The starting design is an antibody Fv directed at MraZ, a transcriptional regulator from Mycoplasma genitalium.

Target: MLLGTFNLTLDNKNRISLPAKLRSFFDSSIVINRGFENCLEIRKPADFESYFQTFNNFPNTQKDTRTLKRLIFANANLVELDSANRILIPNNLISDAKLDKEIVLIGQFDHLEVWDKVQYEQYLASSESLETVAERMKDAK

Starting design: VH: QVQLVQSGAEVKKPGSSVKVSCKASGYASTSFYFSWVRQAPGQGLEWIGGIDNKNGKTNYNAKFQGRVTITVDKSTTTAYMELSSLRSEDTAVYFCARAVKFSLSLVPTVWGQGTTVTVSS VL: DIQMTQSPSSLSASVGDRVTITCKASQSIDEEIAWYQQKPGKAPKFLIYAAYLKQSGVPDRFSGSGSGTDFTLTISSLQPEDFATYFCQQVYSTPYTFGQGTKLEIK

Predicted complex (target, then binder):
Amino acid sequence: MLLGTFNLTLDNKNRISLPAKLRSFFDSSIVINRGFENCLEIRKPADFESYFQTFNNFPNTQKDTRTLKRLIFANANLVELDSANRILIPNNLISDAKLDKEIVLIGQFDHLEVWDKVQYEQYLASSESLETVAERMKDAK
Amino acid sequence: QVQLVQSGAEVKKPGSSVKVSCKASGYASTSFYFSWVRQAPGQGLEWIGGIDNKNGKTNYNAKFQGRVTITVDKSTTTAYMELSSLRSEDTAVYFCARAVKFSLSLVPTVWGQGTTVTVSS
Amino acid sequence: DIQMTQSPSSLSASVGDRVTITCKASQSIDEEIAWYQQKPGKAPKFLIYAAYLKQSGVPDRFSGSGSGTDFTLTISSLQPEDFATYFCQQVYSTPYTFGQGTKLEIK
Repeated sequence: MLLGTFNLTLDNKNRISLPAKLRSFFDSSIVINRGFENCLEIRKPADFESYFQTFNNFPNTQKDTRTLKRLIFANANLVELDSANRILIPNNLISDAKLDKEIVLIGQFDHLEVWDKVQYEQYLASSESLETVAERMKDAK
Repeated sequence: QVQLVQSGAEVKKPGSSVKVSCKASGYASTSFYFSWVRQAPGQGLEWIGGIDNKNGKTNYNAKFQGRVTITVDKSTTTAYMELSSLRSEDTAVYFCARAVKFSLSLVPTVWGQGTTVTVSS
Repeated sequence: DIQMTQSPSSLSASVGDRVTITCKASQSIDEEIAWYQQKPGKAPKFLIYAAYLKQSGVPDRFSGSGSGTDFTLTISSLQPEDFATYFCQQVYSTPYTFGQGTKLEIK
């Protein structure tokens, strides 16, 4: 399971080092794609396939469904980890997530989120409280 | 960079065996799959079988079952494919590939340069 | 064994053309198809798994589509380096069979 928060640096070749605690979860390949709130997501290939299948339950006749699939999946990339466990982030995904030097990597159980540190801190500062969000989710049907 | 380097070309007589090697380098994990695929001259691609580098478990195309043995040397990260009882129709380029495991499938993603095996009298 | 039938078997096109190559499986393989490019004397190069997952470094002009039995590889604006033979492969069940290939030639 992928848990915790890790502060990383993007190197001058657009690579991040996978933290040692997370290396056993991944083999030699990962899938990276655009996530929500301009973060990126990293999954094992098999877990990415499962994630993609969850979108088969949404009707393709809706414009928002088609737009969401395009934004997430058109830019999904299979990336090989190098011998130093580094991940080369594609340039278009660097731009989409507005990644600068400081990166925050966040465990989300079955995937990682990749954030620019400044963007992440701004997101947290503007976010509703845990209690407010939890109450709204309790009312959702 | 992940690379697969295969052994050199072989010329063999019918009825003999050939053993092709495939050395992997430049990867971060020891957990992956080797796949073997061949291509006869002017023909398409034919899957032969594969091996899980971690546990040595093999899977073979039934067409080759009994004639093919796929092994791995974990210490050198080298896979081997041995094909016995060679026939002229076994003349082909033999490729190794590293496969990525999806849920139930194995997808060859990084390919070796190929090894030409010629079977002639 | 699952048969993979590609069409066309060969095709002439010009730089800038939109090119479509199809594969038909003899039974449903869900989305479990892979596409490869092969140039003469070279090993195949993996391009796309399923309709959506590209190998890093594969140009945006390459896209896959389809599910079930009918699958398509599209090159939206053909470039000089794209003249090659293209193969599909079902990866649903062993033996993981390939289509016969589609040779893409310059017009």

Residues are numbered sequentially along each chain, not by an antibody scheme. CDR-L2 lies along a target strand, where light-chain K54 and S56 make backbone hydrogen bonds with target L78. In CDR-H3, heavy-chain R98 forms a salt bridge with target E80, while heavy-chain F102 and S103 meet the helix bearing target E49. CDR-H1 rests on the loops around target S28 and S83. All structures and binding outcomes here are computational estimates, and none has been measured.

With heavy-chain Y27R and R98N and light-chain K54L, predicted binding comes out far weaker than for the starting design, which remains the working design. Asparagine cannot reproduce the salt bridge to target E80, and is probably too short for the arginine's hydrogen bonds to target S28 and S29. That is a plausible cost, but the variant has no reliable pose to confirm it.

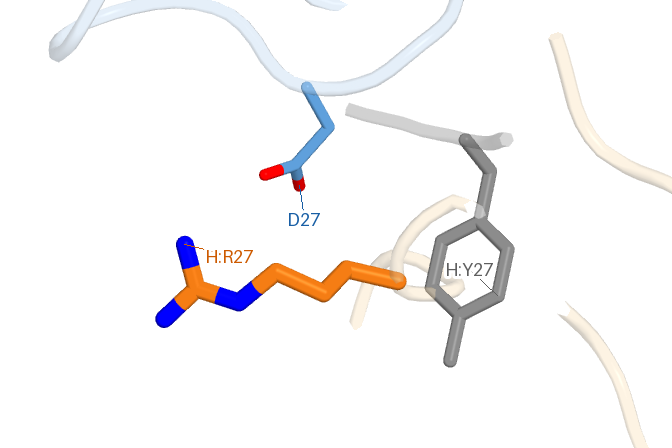
Heavy-chain Y27R near target D27, with the old binder laid onto the new pose; close-ups show old side chains in gray, new ones in orange and target residues in blue. The close-ups each come from a single predicted structure, whose polar contacts are dashed; only those that persist from model to model count as bonds in the text.

In the heavy-chain F32N, S103F and T109R variant, modelled recognition of the target is far poorer. Heavy-chain S103 hydrogen-bonds to target E49, and heavy-chain T109 lies against target L78. Both replacements are much bulkier and may not fit, though their contacts are uncertain.

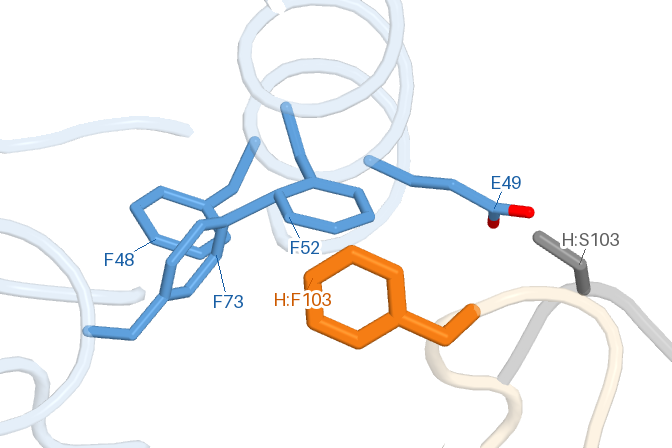
Heavy-chain S103F with target F48, E49, F52 and F73, the old binder overlaid on the new pose.

Here heavy-chain Y27S and F102W are examined. Predicted binding is essentially unaffected, and neither is kept. Tryptophan covers target P45 and E49 just as phenylalanine does, so the larger ring finds no new partner. Heavy-chain position 27 only grazes the target with either side chain.

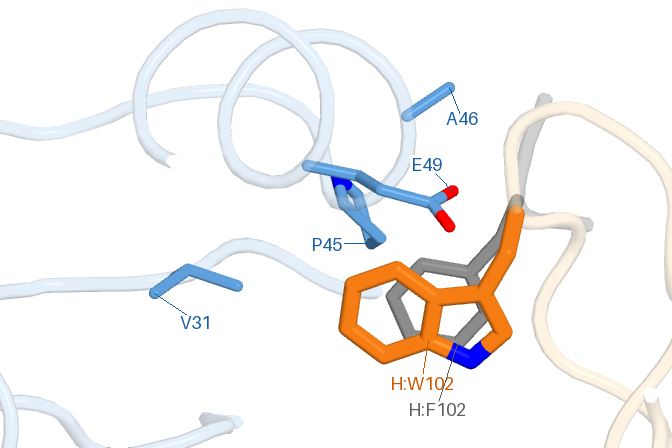
Heavy-chain F102W beside target V31, P45, A46 and E49.

Per the model, binding after heavy-chain V100L moves downward from the working design. Leucine keeps valine's contacts with target S29 and P45 and adds target L78, but heavy-chain S103 loses a hydrogen bond to target E49. The extra bulk may shift the loop: an added contact need not mean a better fit.

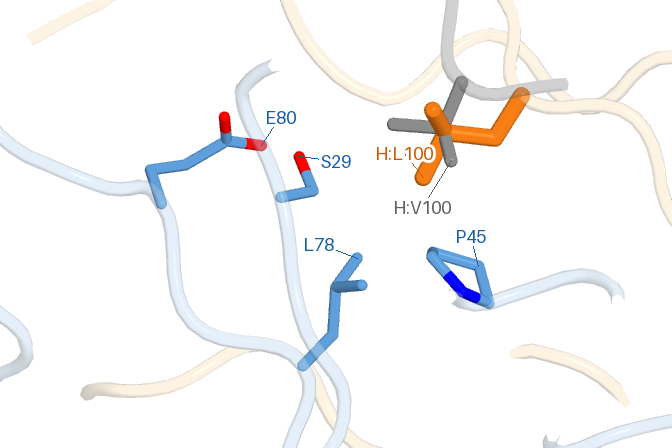
Heavy-chain V100L among target S29, P45, L78 and E80.

Assuming the binder acquires heavy-chain V100E and light-chain L53F and Q55Y, the complex is expected to be far less stable. Light-chain L53 normally nestles among target V31, A76, N77 and L78. A rigid ring might crowd that site, and glutamate brings charge toward nonpolar target P45, but no dependable pose emerges to test either idea.

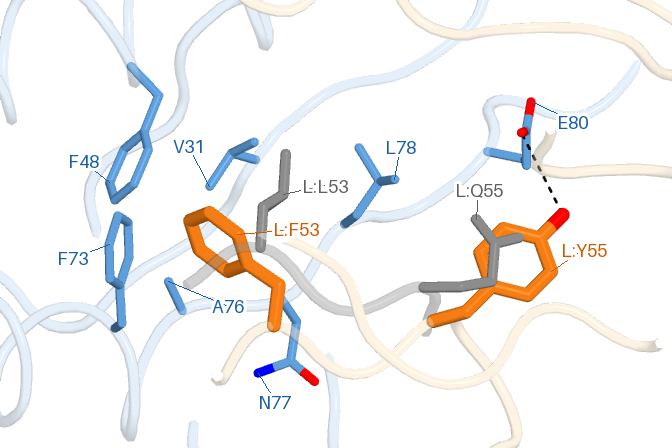
Light-chain L53F and Q55Y with target V31, F48, L78 and E80.

With heavy-chain F102E and light-chain Q55R and S56H, computed binding comes out far weaker. The variant cannot be placed with confidence. One possible cause is that glutamate removes the ring covering target P45 and puts a like charge near target E49.

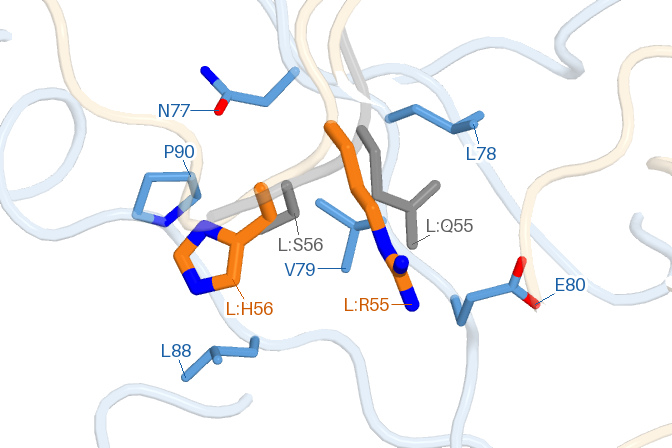
Light-chain S56H and Q55R near target L78, V79, E80 and P90.

In the variant with heavy-chain K101Y and S103Y and light-chain L53N, predicted recognition is far poorer, and the pose is uncertain. Asparagine is close to leucine in size but polar, so it probably suits target V31 and L78 less well. Replacing the serine that bonds to target E49 may also contribute.

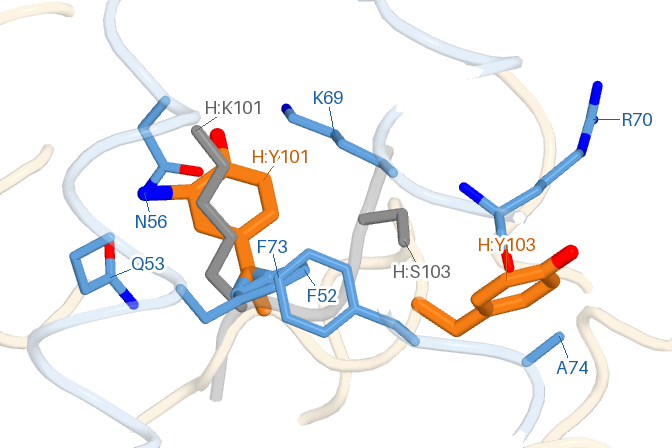
Heavy-chain S103Y and K101Y near target F52, Q53, R70 and F73, the old binder overlaid on the new pose.

Here heavy-chain S29Y, S31H and F102N are examined. Modelled binding is greatly diminished, with no trustworthy arrangement of the complex. The small serines sit by target D27 and S28, where rings may lack room, and asparagine offers target P45 less nonpolar surface than phenylalanine does.

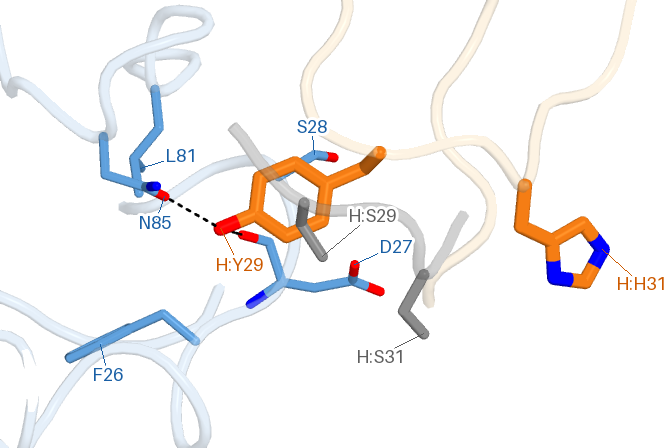
Heavy-chain S29Y and S31H beside target D27, S28, L81 and N85.

Per the model, binding after light-chain Y52F moves neither up nor down, and the working design stays. Either ring lies against target F48 and F52, which suggests that the aromatic surface does the work and the hydroxyl is dispensable.

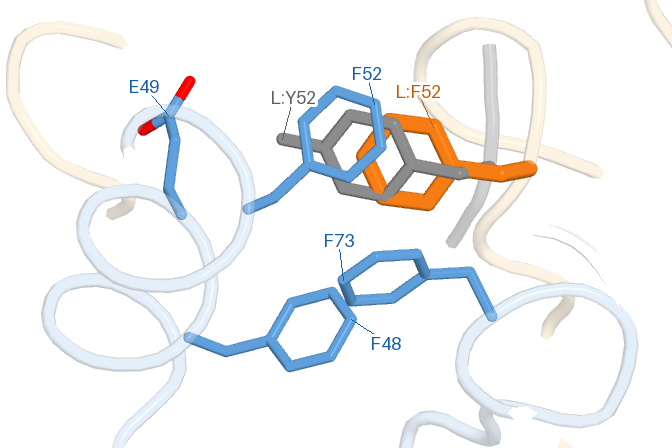
Light-chain Y52F with target F48, E49, F52 and F73.

Assuming the binder acquires heavy-chain S103T and light-chain S56I, the complex is expected to be more stable. Threonine preserves the hydrogen bonds to target E49. Isoleucine keeps the backbone bond to target L78 and reaches beyond target V79 to L88 and P90. Covering this hydrophobic patch is the likelier source of the gain, although the mutations are not tested apart. Both enter the working design.

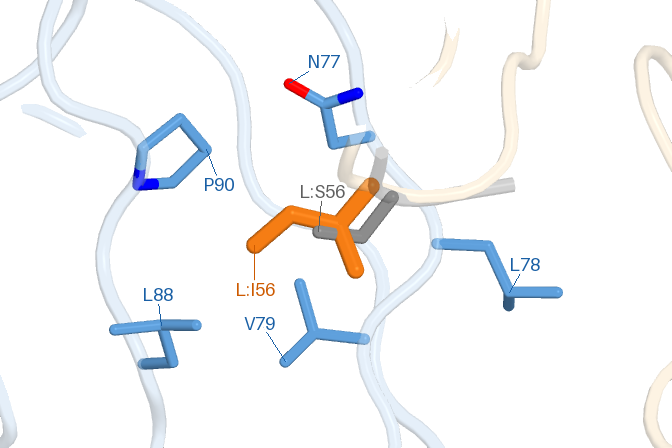
Light-chain S56I with target L78, V79, L88 and P90.

With heavy-chain T109W, predicted binding comes out far weaker than for the new working design. Threonine sits against target L78, and no credible pose is found with tryptophan. Because this mutation comes alone, the loss belongs to it, probably because the space is too small for an indole ring.

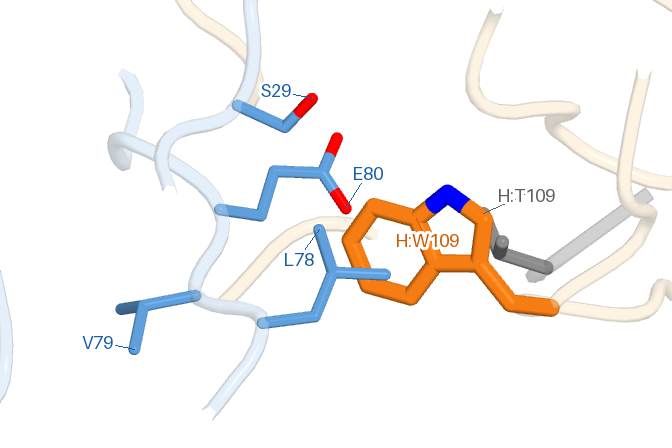
Heavy-chain T109W near target S29, L78, V79 and E80.

In the heavy-chain G26T and light-chain K54T variant, computed recognition is far poorer. In the working design, these positions make backbone hydrogen bonds with target S83 and L78, respectively. Threonine branches close to the backbone and could disturb either loop's shape, but the new pose is too uncertain to say.

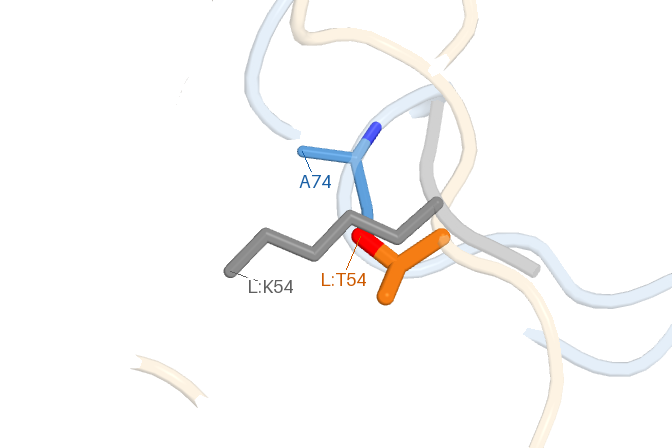
Light-chain K54T near target A74, the old binder overlaid on the new pose.

Here light-chain E31D, E32Y and A51H are examined. Predicted binding is enhanced, and all are carried forward. Tyrosine removes a negative charge close to target E49, and histidine reaches target F52, where alanine has no steady contact. The shorter aspartate gives up a hydrogen bond to target Q53 and most of its contact with target F52. Relieved repulsion and new packing plausibly outweigh those losses.

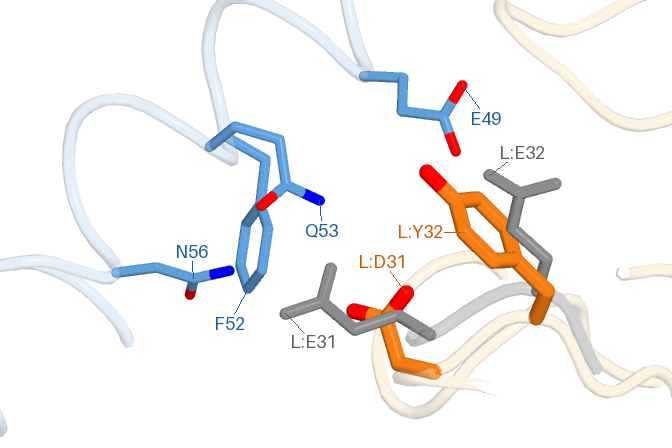
Light-chain E31D and E32Y facing target E49, F52, Q53 and N56.

Per the model, binding after light-chain Q55Y stays about level, so the mutation is not kept. Glutamine only brushes the target strand, whereas tyrosine settles against target L78 and E80. The contacts do not explain why this brings no benefit.

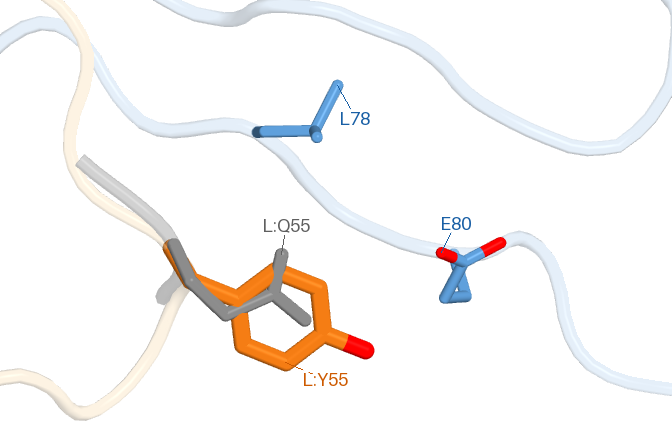
Light-chain Q55Y beside target L78 and E80.

Assuming the binder acquires heavy-chain T103K and light-chain H51I, the complex is expected to be about as stable as before. Lysine keeps the backbone bond to target E49 and moves its side-chain hydrogen bond to target S50, while isoleucine loses touch with target F52. A positive charge near the glutamate may offset the lost packing. The working design is unchanged.

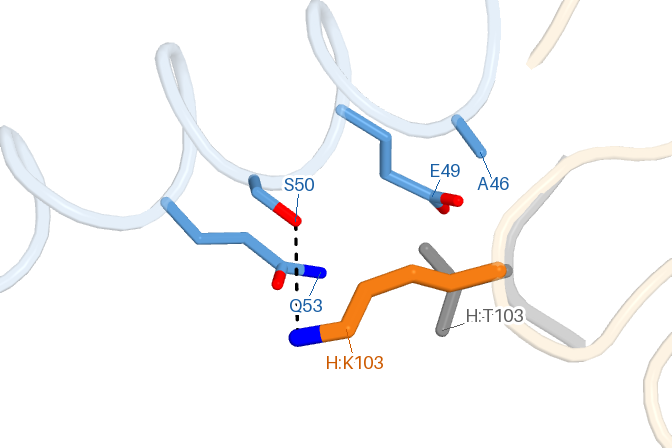
Heavy-chain T103K with target A46, E49, S50 and Q53.

With heavy-chain Y27H, modelled binding comes out about equal to that of the working design, which keeps its tyrosine. Histidine gives up packing on target S28 and merely skims target L81 to S83. Neighbouring heavy-chain A28 gains contact with target L81 and N85, perhaps in compensation.

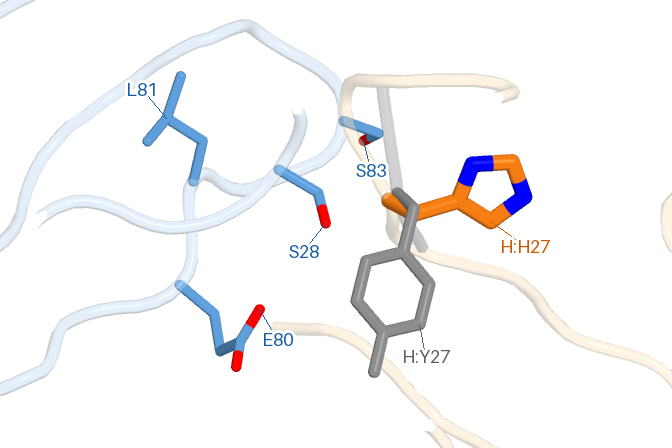
Heavy-chain Y27H near target S28, E80, L81 and S83.

In the light-chain Q55H variant, predicted recognition is slightly better, and the mutation joins the working design. Like the tyrosine tried alone here, histidine lies against target L78 and E80, but it also hydrogen-bonds to that glutamate. Heavy-chain T109 loses its own bond to target E80, which may be why the gain is small.

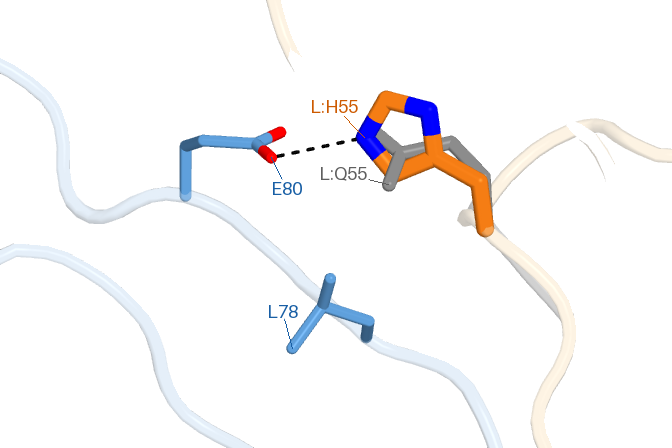
Light-chain Q55H beside target L78 and E80.

Here heavy-chain G26N and F102R and light-chain Y32H are examined. Computed binding is greatly diminished, even though arginine forms a salt bridge with target E49. Asparagine retains the backbone bond to target S83, and histidine, like tyrosine, scarcely meets target E49. However, heavy-chain T103 loses a hydrogen bond to target E49, and heavy-chain A28 and V100 lose packing on target S83 and L78, respectively. The salt bridge apparently cannot make up for the other changes.

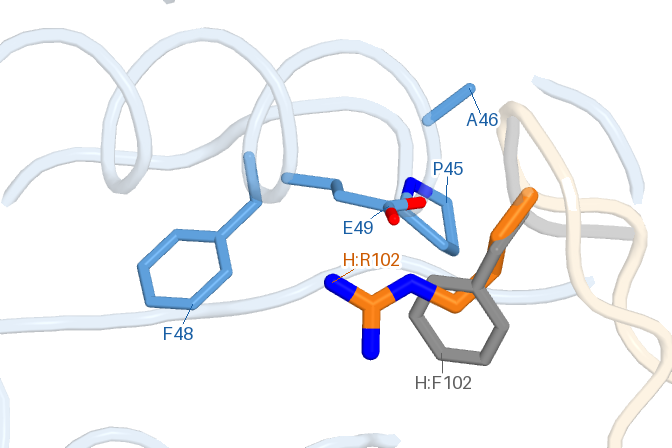
Heavy-chain F102R with target P45, A46, F48 and E49.

Per the model, binding after heavy-chain A28S and light-chain H55Y and I56S moves downward. The heavy-chain serine trades packing on target S83 for a hydrogen bond to target N85, and tyrosine here matches histidine's contacts, including the bond to target E80. The light-chain serine no longer reaches target L88 and P90. This again points to the hydrophobic patch, although heavy-chain V100 and T109 also lose their packing on target L78.

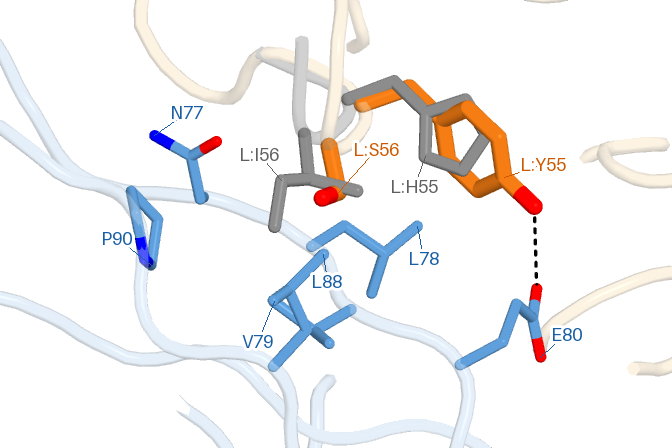
Light-chain I56S and H55Y with target L78, V79, E80, L88 and P90.

The best design overall carries heavy-chain S103T and light-chain E31D, E32Y, A51H, Q55H and S56I. It is predicted to bind far better than the starting design, and its interface is modelled with confidence.

Final design: VH: QVQLVQSGAEVKKPGSSVKVSCKASGYASTSFYFSWVRQAPGQGLEWIGGIDNKNGKTNYNAKFQGRVTITVDKSTTTAYMELSSLRSEDTAVYFCARAVKFTLSLVPTVWGQGTTVTVSS VL: DIQMTQSPSSLSASVGDRVTITCKASQSIDDYIAWYQQKPGKAPKFLIYAHYLKHIGVPDRFSGSGSGTDFTLTISSLQPEDFATYFCQQVYSTPYTFGQGTKLEIK

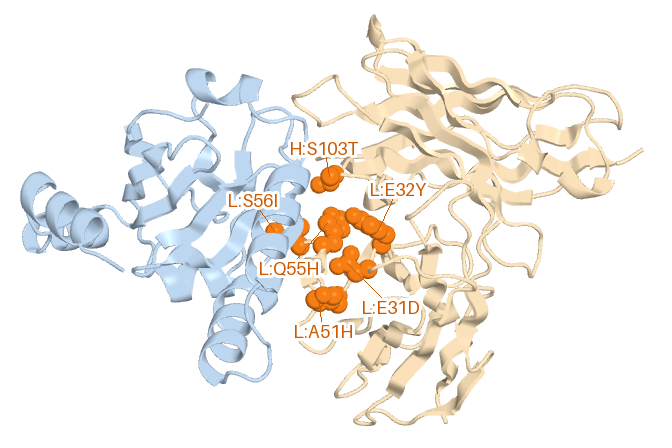
The whole final complex, with the target in pale blue, the binder in pale orange and side chains that differ from the start as orange spheres.

The predictions favor a binder that pairs its backbone with target L78, through light-chain positions 54 and 56, and covers the nonpolar surface around it. That means leucine at light-chain 53, an aromatic ring at light-chain 52 for target F48 and F52, and a hydrophobic side chain at light-chain 56 long enough to reach target L88 and P90. Target E80 is met by arginine at heavy-chain 98, with a slight benefit from histidine at light-chain 55.

Along the target helix, they favor an aromatic residue at heavy-chain 102, a hydrogen-bonding residue such as threonine at heavy-chain 103, and no negative charge at light-chain 32, next to target E49. Many of these preferences are inferred from mutations made together. The clearest things to avoid come from single mutations: added bulk at heavy-chain 100 and especially at heavy-chain 109, where the predictions prefer compact valine and threonine beside target L78.